# Side-chain swaps in a nanobody against a DUF4440 protein

The target is a DUF4440 domain-containing protein from Actinomycetes: MTHPGAESARTLPTRARDVPAAFAERFNSGDARAVRELYEEGAVFVPESGAAVRGADAVARENAGFLGLGLPIAVRPRQVHVAGDVALLTVDWEIEGKASGTATDVVRRGEDGYWRYVIDSPFGGV

The starting nanobody, numbered sequentially along its chain, is: EVQLVESGGGLVQPGGSLTLSCAASGFTVSSYYMAWYRQAPGKKRELVAGINPGGNTYYMDSVKGRFTISRDNAKNSVYLQMNSLRAEDTAVYYCARFDGDSDTYTPSYHWGQGTLVTVSS

Predicted complex (target, then binder):
Amino acid sequence: MTHPGAESARTLPTRARDVPAAFAERFNSGDARAVRELYEEGAVFVPESGAAVRGADAVARENAGFLGLGLPIAVRPRQVHVAGDVALLTVDWEIEGKASGTATDVVRRGEDGYWRYVIDSPFGGV
Amino acid sequence: EVQLVESGGGLVQPGGSLTLSCAASGFTVSSYYMAWYRQAPGKKRELVAGINPGGNTYYMDSVKGRFTISRDNAKNSVYLQMNSLRAEDTAVYYCARFDGDSDTYTPSYHWGQGTLVTVSS
């Protein structure tokens, strides 16, 4: 993979399987706007409490808390199940020394060909 | 080939200061999460400070306000300014580059060989 300029480095993923890596790259860059771009405007985030929040702005607030730690995230996709324009992802993740879990996520391919989170459930797997 | 070379360690009295340097080659430091870890004899290696490409920083609680991580992109180097040093800061200090953006998504680091800091009266 080439290392293009900043605007080129933030291309949205064209395959469902690439969404976790795109999230980690954007998260690890510290760029909150780049992270937000991976979510549909109506995306749902399910925090550890289980009390889901709705909308890209609410999701951005949840991610801003994690970004503020100043620690990197590592992700390990376990399963990717694609059904047309929708996919279910199971992803192990760790923010070093602070948090870890297994996410169950739903992503969707938009009419622009790019995949975005519809449901981000970072504690939804077991 | 990725290389990280630490320098600046030494013997210092409590309350003293040291600046550690990490000269990097084979990659651009501003594109990666970079960190300083330390390991005292008989202890596990612990994260001391980190800096991401966006400039967000992390510090372990016991060093907040005393240590500062920074980078110099022109010199492709990362620094750890250590002030108000205490005996418990005695350790080998390692520069590290986080590799979590690889295709494996495995949390891993490239490590330097370390530089010894000894704080004693």
């Amino acid at each position: 993979m080439t290392h293009p300029g900043a605007e080129s480095a933030r291309t949205l993923p064209t395959r469902a399987r690439d969404v976790p890596a795109a999230f980690a790259e954007r998260f690890n860059s510290g760029d909150a706007r780049a992270v937000r771009e991976l979510y549909e405007e109506g995306a749902v985030f399910v925090p550890e409490s289980g009390a889901a929040v709705r909308g890209a702005d609410a999701v951005a607030r949840e991610n801003a808390g994690f970004l503020g730690l100043g620690l990197p995230i590592a992700v390990r996709p376990r399963q990717v199940h694609v059904a047309g324009d929708v996919a279910l992802l199971t992803v192990d993740w760790e923010i070093e020394g602070k948090a870890s879990g297994t996410a169950t996520d739903v992503v969707r391919r938009g009419e622009d060909g790019y995949w975005r989170y519809v449901i981000d459930s970072p504690f939804g797997g077991v | 080939e990725v290389q990280l070379v630490e320098s600046g360690g030494g013997l210092v009295q409590p309350g003293g200061s040291l600046t550690l340097s990490c000269a990097a080659s084979g990659f651009t430091v501003s594109s990666y999460y970079m960190a300083w870890y330390r390991q005292a004899p008989g202890k596990k290696r612990e994260l001391v400070a980190g800096i991401n490409p966006g400039g967000n920083t992390y510090y372990m609680d016991s060093v907040k306000g005393r240590f500062t991580i920074s980078r110099d992109n022109a010199k492709n180097s990362v620094y750890l300014q250590m002030n108000s040093l205490r005996a418990e800061d005695t350790a080998v200090y390692y520069c590290a580059r986080f590799d979590g953006d690889s295709d494996t998504y495995t949390p891993s680091y490239h490590w330097g060989q370390g530089t010894l800091v000894t704080v004693s009266s």

Every structure and effect described here is a prediction, and none comes from a binding measurement.

## The CDR loops and the target strand

The first variant swaps nanobody Ser31 to Ile, Tyr105 to Gln and Thr106 to Glu, and computed binding goes down sharply from that of the parent, the best design so far. In the parent, Tyr105 in CDR3 lies against target Val75, Arg76 and Pro77, while the other two residues make no steady contact. The variant cannot be placed reliably on the target. Losing the aromatic ring is a plausible cause, but no swap is tested alone here.

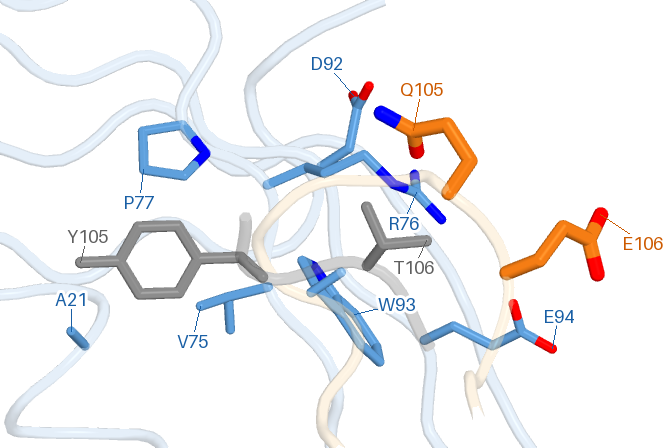
Tyr105 to Gln and Thr106 to Glu are overlaid on the parent's pose, with old side chains gray, new ones orange and target residues, including Val75, Arg76 and Pro77, blue. The close-ups each come from a single predicted structure, whose polar contacts are dashed; the text counts only contacts that most of the models share.

Ser102 to Val, also in CDR3, is strongly disfavored by the calculation. The serine has no consistent partner on the target, and the variant has no dependable pose, so the contacts do not explain the drop.

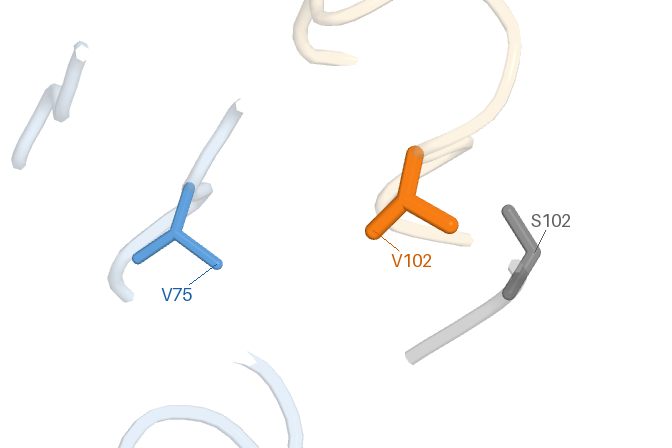
Ser102 to Val is shown on the parent's pose near target Val75.

Three CDR2 swaps, Asn52 to Thr, Pro53 to Leu and Tyr58 to Met, together send computed binding far down. The parent's Asn52 grazes target Asn28, Ser29 and Gly30, its Pro53 rests on Ser29, and its Tyr58 covers target Gly70, Leu71 and Lys98. No clear complex emerges afterward. Flexible methionine may be a poor substitute for a flat ring, though either other swap could be responsible.

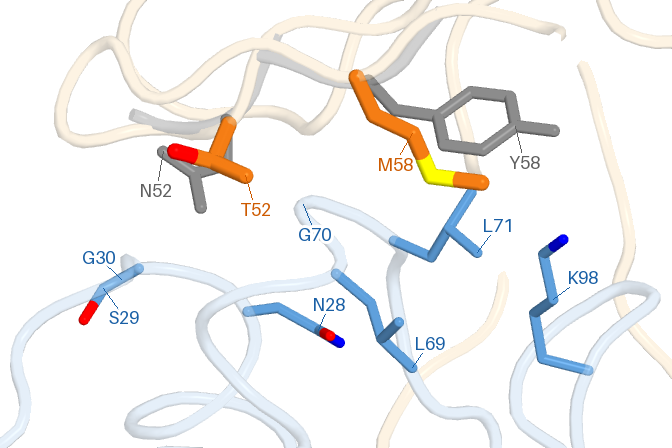
Tyr58 to Met and Asn52 to Thr are laid onto the parent's pose beside target Ser29, Gly70, Leu71 and Lys98.

With Tyr33 to Arg in CDR1, computed binding again goes down steeply. The tyrosine sits against target Leu71 and Pro72, whereas the arginine variant finds no convincing placement. These nonpolar side chains probably suit an aromatic face better than a charged group.

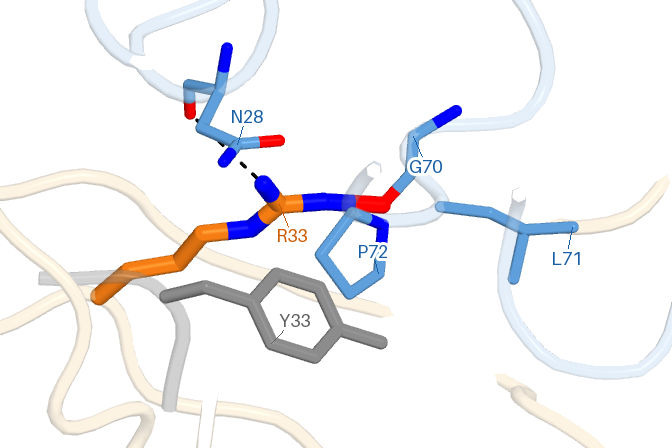
Tyr33 to Arg appears with target Asn28, Gly70, Leu71 and Pro72.

## Around target Glu96, Arg76 and Ser29

Swapping Tyr109 to His in CDR3 leaves computed binding about unchanged, and the parent is kept. Tyrosine hydrogen-bonds to target Glu96, which the shorter histidine only brushes. Elsewhere, nanobody Tyr33 gains packing and a hydrogen bond with the backbone of target Gly70, and nanobody Asn52 settles against target Ser29. These gains may offset the lost bond.

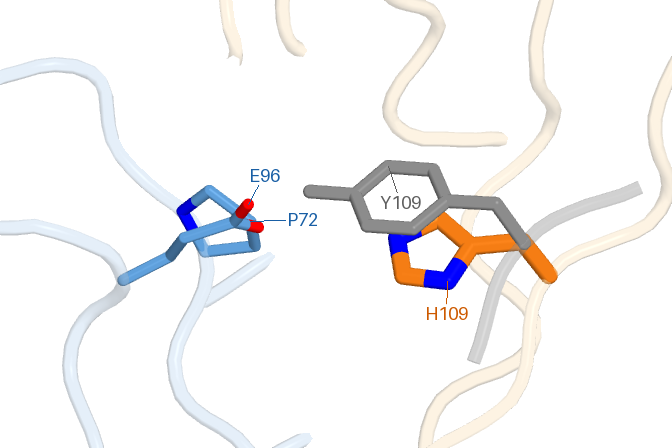
Tyr109 to His is shown beside target Pro72 and Glu96.

The calculation heavily disfavors Thr106 to Asp. This CDR3 threonine has no lasting target contact, and the variant's pose is uncertain, so no particular lost interaction accounts for the result. Both variants with an acid here fare badly, which may point to an effect of charge or loop shape.

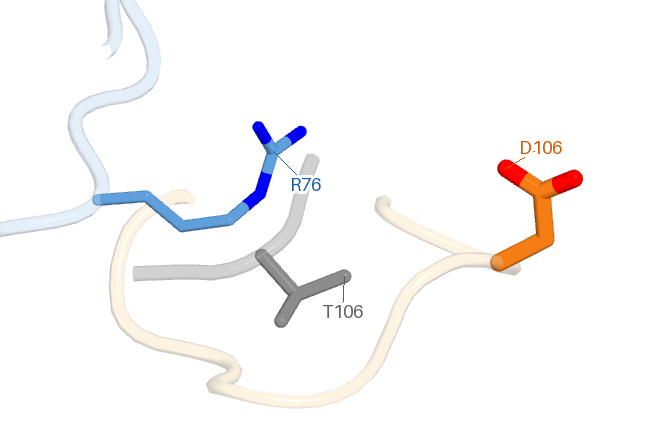
Thr106 to Asp is overlaid on the parent's pose near target Arg76.

Tyr109 to Leu takes computed binding far down. Leucine cannot replace the hydrogen bond to target Glu96, and the nanobody no longer docks in a well-defined way. Since histidine is tolerated, the position seems to need a polar or aromatic side chain more than that exact bond.

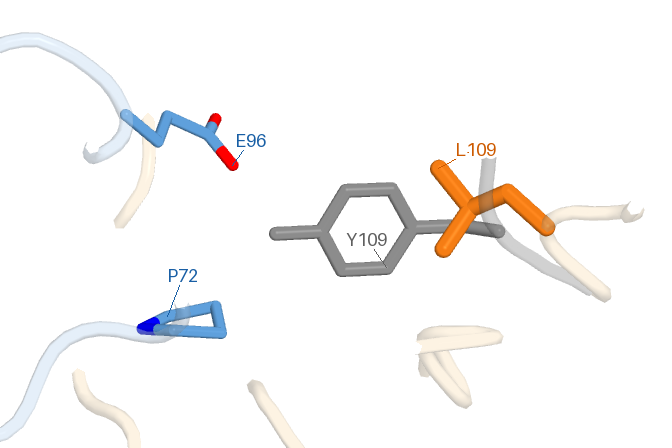
Tyr109 to Leu is placed on the parent's pose with target Pro72 and Glu96.

Back in CDR2, Pro53 to Ile is strongly disfavored by the calculation. Proline contacts target Ser29, and the adjacent nanobody Gly54 forms a backbone-to-backbone hydrogen bond with the same serine. The variant yields no reliable complex, perhaps because the rigid proline is needed to shape this turn.

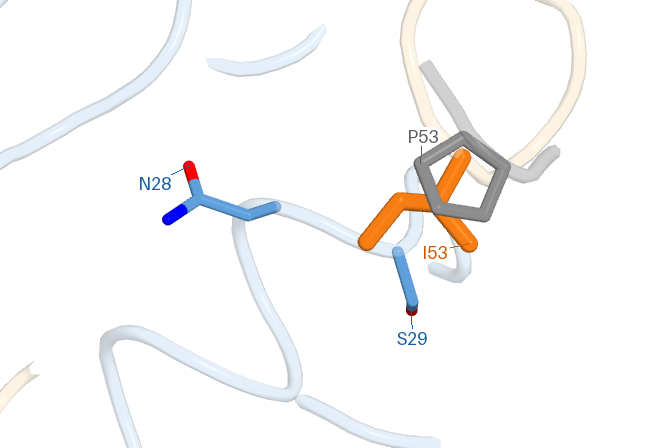
Pro53 to Ile appears next to target Asn28 and Ser29.

## CDR2 and CDR3 along target Gly70 to Val75

The next variant combines Thr57 to Ile, Phe98 to Arg and Ser102 to Val, and computed binding goes up. All three swaps are carried into the new parent. In CDR3, Phe98 lies across target Pro72, Ile73 and Ala74. Arginine keeps the Pro72 contact and hydrogen-bonds to the Ile73 backbone, which a phenyl ring cannot do. The pose shifts, adding hydrogen bonds from nanobody Tyr33 to the target Gly70 backbone and between the backbones of nanobody Thr104 and target Val75.

Ile57 in CDR2 only skims target Leu69 and Gly70, as threonine does, along with Gly68. Val102 has no steady contact. Its presence here, after being disfavored alone, suggests that a swap's effect depends on the surrounding sequence.

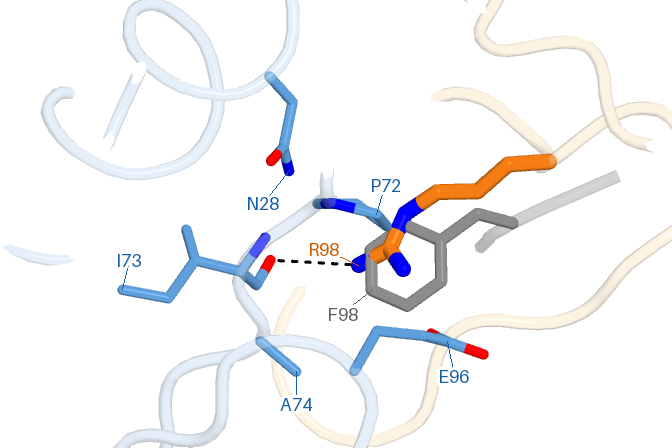
Phe98 to Arg is shown with target Pro72, Ile73 and Ala74.

Against this parent, Ile57 to Leu brings computed binding down. Both isomers touch the target only lightly around Leu69 and Gly70, but the backbone bond between nanobody Thr104 and target Val75 disappears. Isoleucine, which branches closer to the backbone, may help indirectly by supporting the pose.

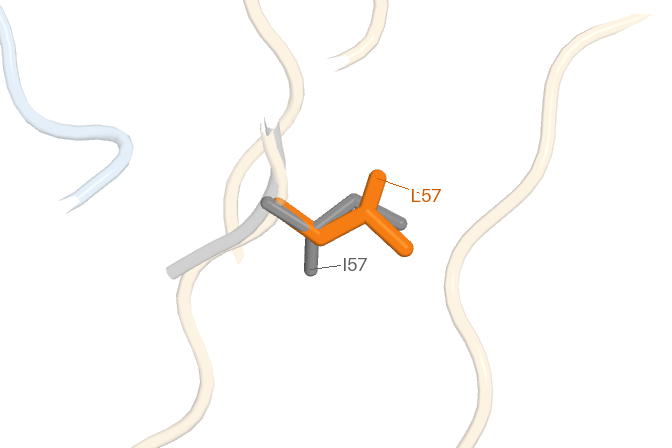
Ile57 to Leu is shown with no target residue close enough to draw.

Computed binding goes down a long way with Asn52 to Tyr. The small asparagine just reaches target Asn28, Ser29 and Gly30, and the variant has no trustworthy placement. A light contact need not mean spare room, and the large ring may crowd this spot.

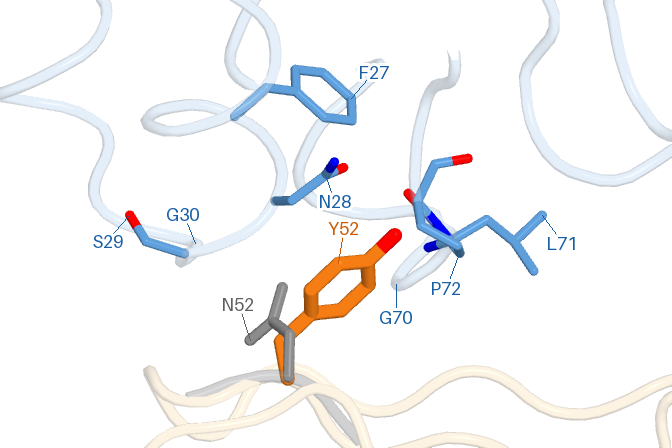
Asn52 to Tyr is laid onto the parent's pose near target Asn28, Ser29, Gly30 and Leu71.

Reverting nanobody Arg98 to Phe is disfavored by the calculation, which isolates a contribution from arginine. The ring again spans target Pro72, Ile73 and Ala74, and nanobody Tyr33 gains packing on target Gly70. However, the hydrogen bond to Ile73 is lost, as is the one between nanobody Thr104 and target Val75. In this parent, polar links to the strand appear to be worth more than the added packing.

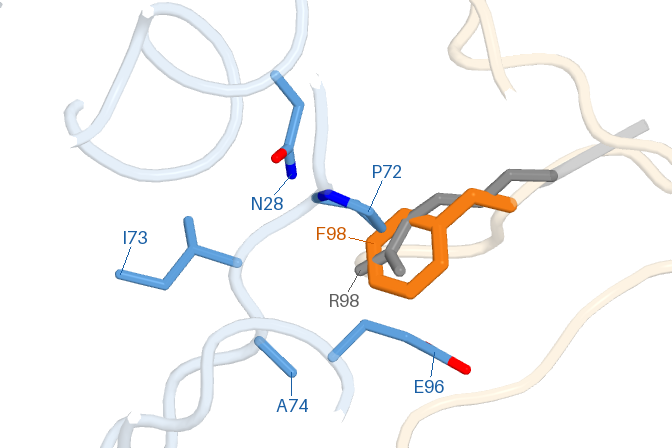
Arg98 to Phe appears beside target Pro72, Ile73 and Ala74.

When Tyr58 to Leu, Thr104 to Val and Pro107 to Val come together, computed binding goes down sharply. The parent uses Tyr58 against target Gly70, Leu71 and Lys98, the Thr104 backbone against target Val75, and Pro107 against target Ala74. The variant's position is unresolved. Valine could in principle keep a backbone bond, so the lost tyrosine ring or proline rigidity may matter more, but the effects cannot be separated.

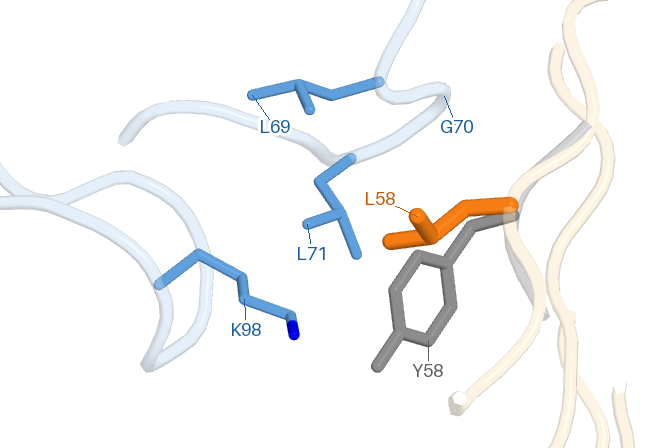
Tyr58 to Leu is overlaid on the parent's pose with target Leu69, Gly70, Leu71 and Lys98.

## The target patches at Ala21 and Leu71

Asp103 to Tyr in CDR3 is favored by the calculation, and this variant becomes the parent. Aspartate has no regular contact, whereas tyrosine nestles against target Ala21, Val75 and Pro77. Covering this nonpolar patch between helix and strand likely explains the gain. Nanobody Tyr33 also adds packing on target Gly70, and Tyr105 on target Ala74. The hydrogen bonds from nanobody Arg98 and Thr104 to the strand are lost, so neither appears indispensable.

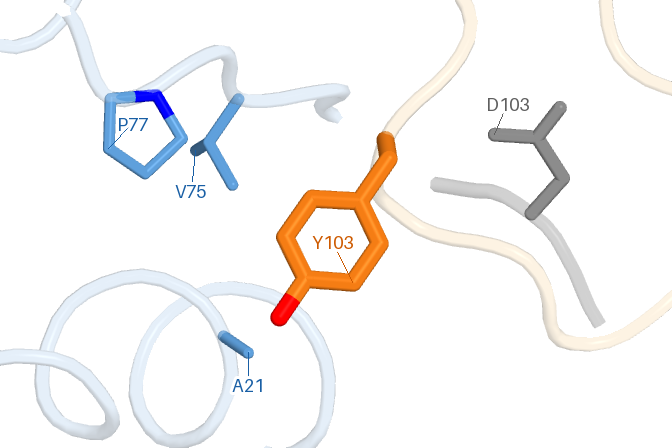
Asp103 to Tyr is shown with target Ala21, Val75 and Pro77, with the earlier nanobody laid onto the new pose.

Combining Asn56 to Ala, Tyr58 to Phe and Tyr103 to Val drives computed binding far down. In the parent, Asn56 has only glancing contact with target Gly30, Leu67 and Gly70, while the tyrosines cover the Leu71 and Ala21 patches. No credible pose remains. Valine may be too short to span its patch, or the Tyr58 hydroxyl or Asn56 amide may matter.

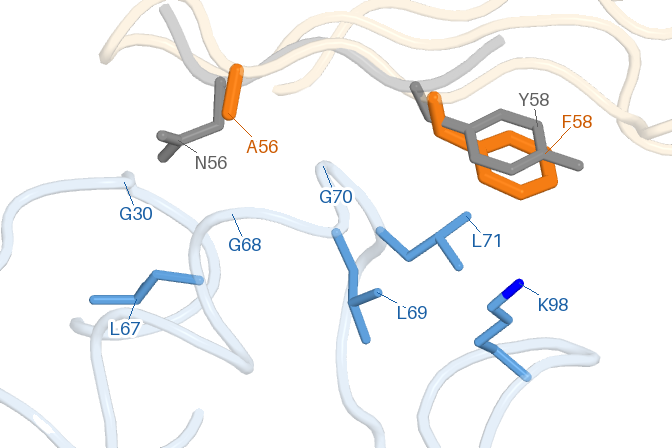
Tyr58 to Phe and Asn56 to Ala appear with target Gly30, Leu67, Gly70, Leu71 and Lys98.

## The whole interface

The best design carries Thr57 to Ile, Phe98 to Arg, Ser102 to Val and Asp103 to Tyr. Its computed binding is far above that of the start, and its interface is predicted with confidence.

Its sequence is: EVQLVESGGGLVQPGGSLTLSCAASGFTVSSYYMAWYRQAPGKKRELVAGINPGGNIYYMDSVKGRFTISRDNAKNSVYLQMNSLRAEDTAVYYCARRDGDVYTYTPSYHWGQGTLVTVSS

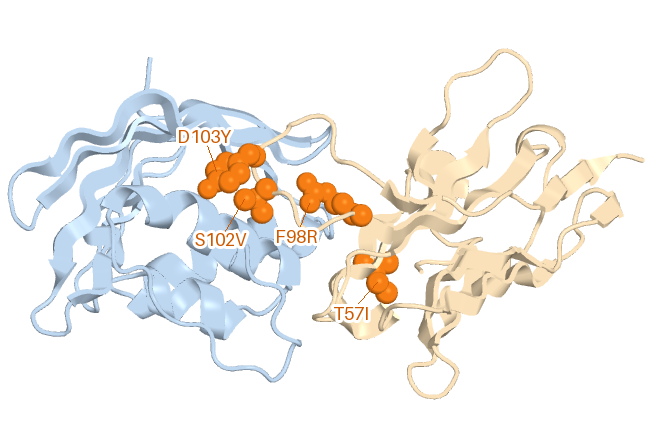
The final complex shows the target in pale blue and the nanobody in pale orange, with side chains that differ from the start as orange spheres.

The predictions favor a binder that lays aromatic rings over the target's nonpolar patches: Tyr33 on Gly70, Leu71 and Pro72, Tyr58 around Leu71, and Tyr103 on Ala21, Val75 and Pro77. In the final model, nanobody Tyr105 also packs against target Ala74, Arg76 and the stretch from Asp92 to Glu94, hydrogen-bonding to the backbones of Asp92 and Trp93. Nanobody Val102 now meets target Ala21, Ala24 and Glu25 and pairs its backbone with that of Val75.

Around these contacts, the calculation prefers arginine to phenylalanine at nanobody position 98, isoleucine to leucine at 57, and a polar ring at 109. The favored design retains the Pro53 and Gly54 turn at target Ser29, as well as a hydrogen bond from framework Tyr37 to target Glu96.

In the nanobody, the predictions argue against arginine at 33, a bulky ring at 52, isoleucine at 53, an acid at 106 and leucine at 109. Replacing Tyr58 or Tyr105 also looks risky, although those swaps occur only alongside others, and Val102 is disfavored when introduced on its own.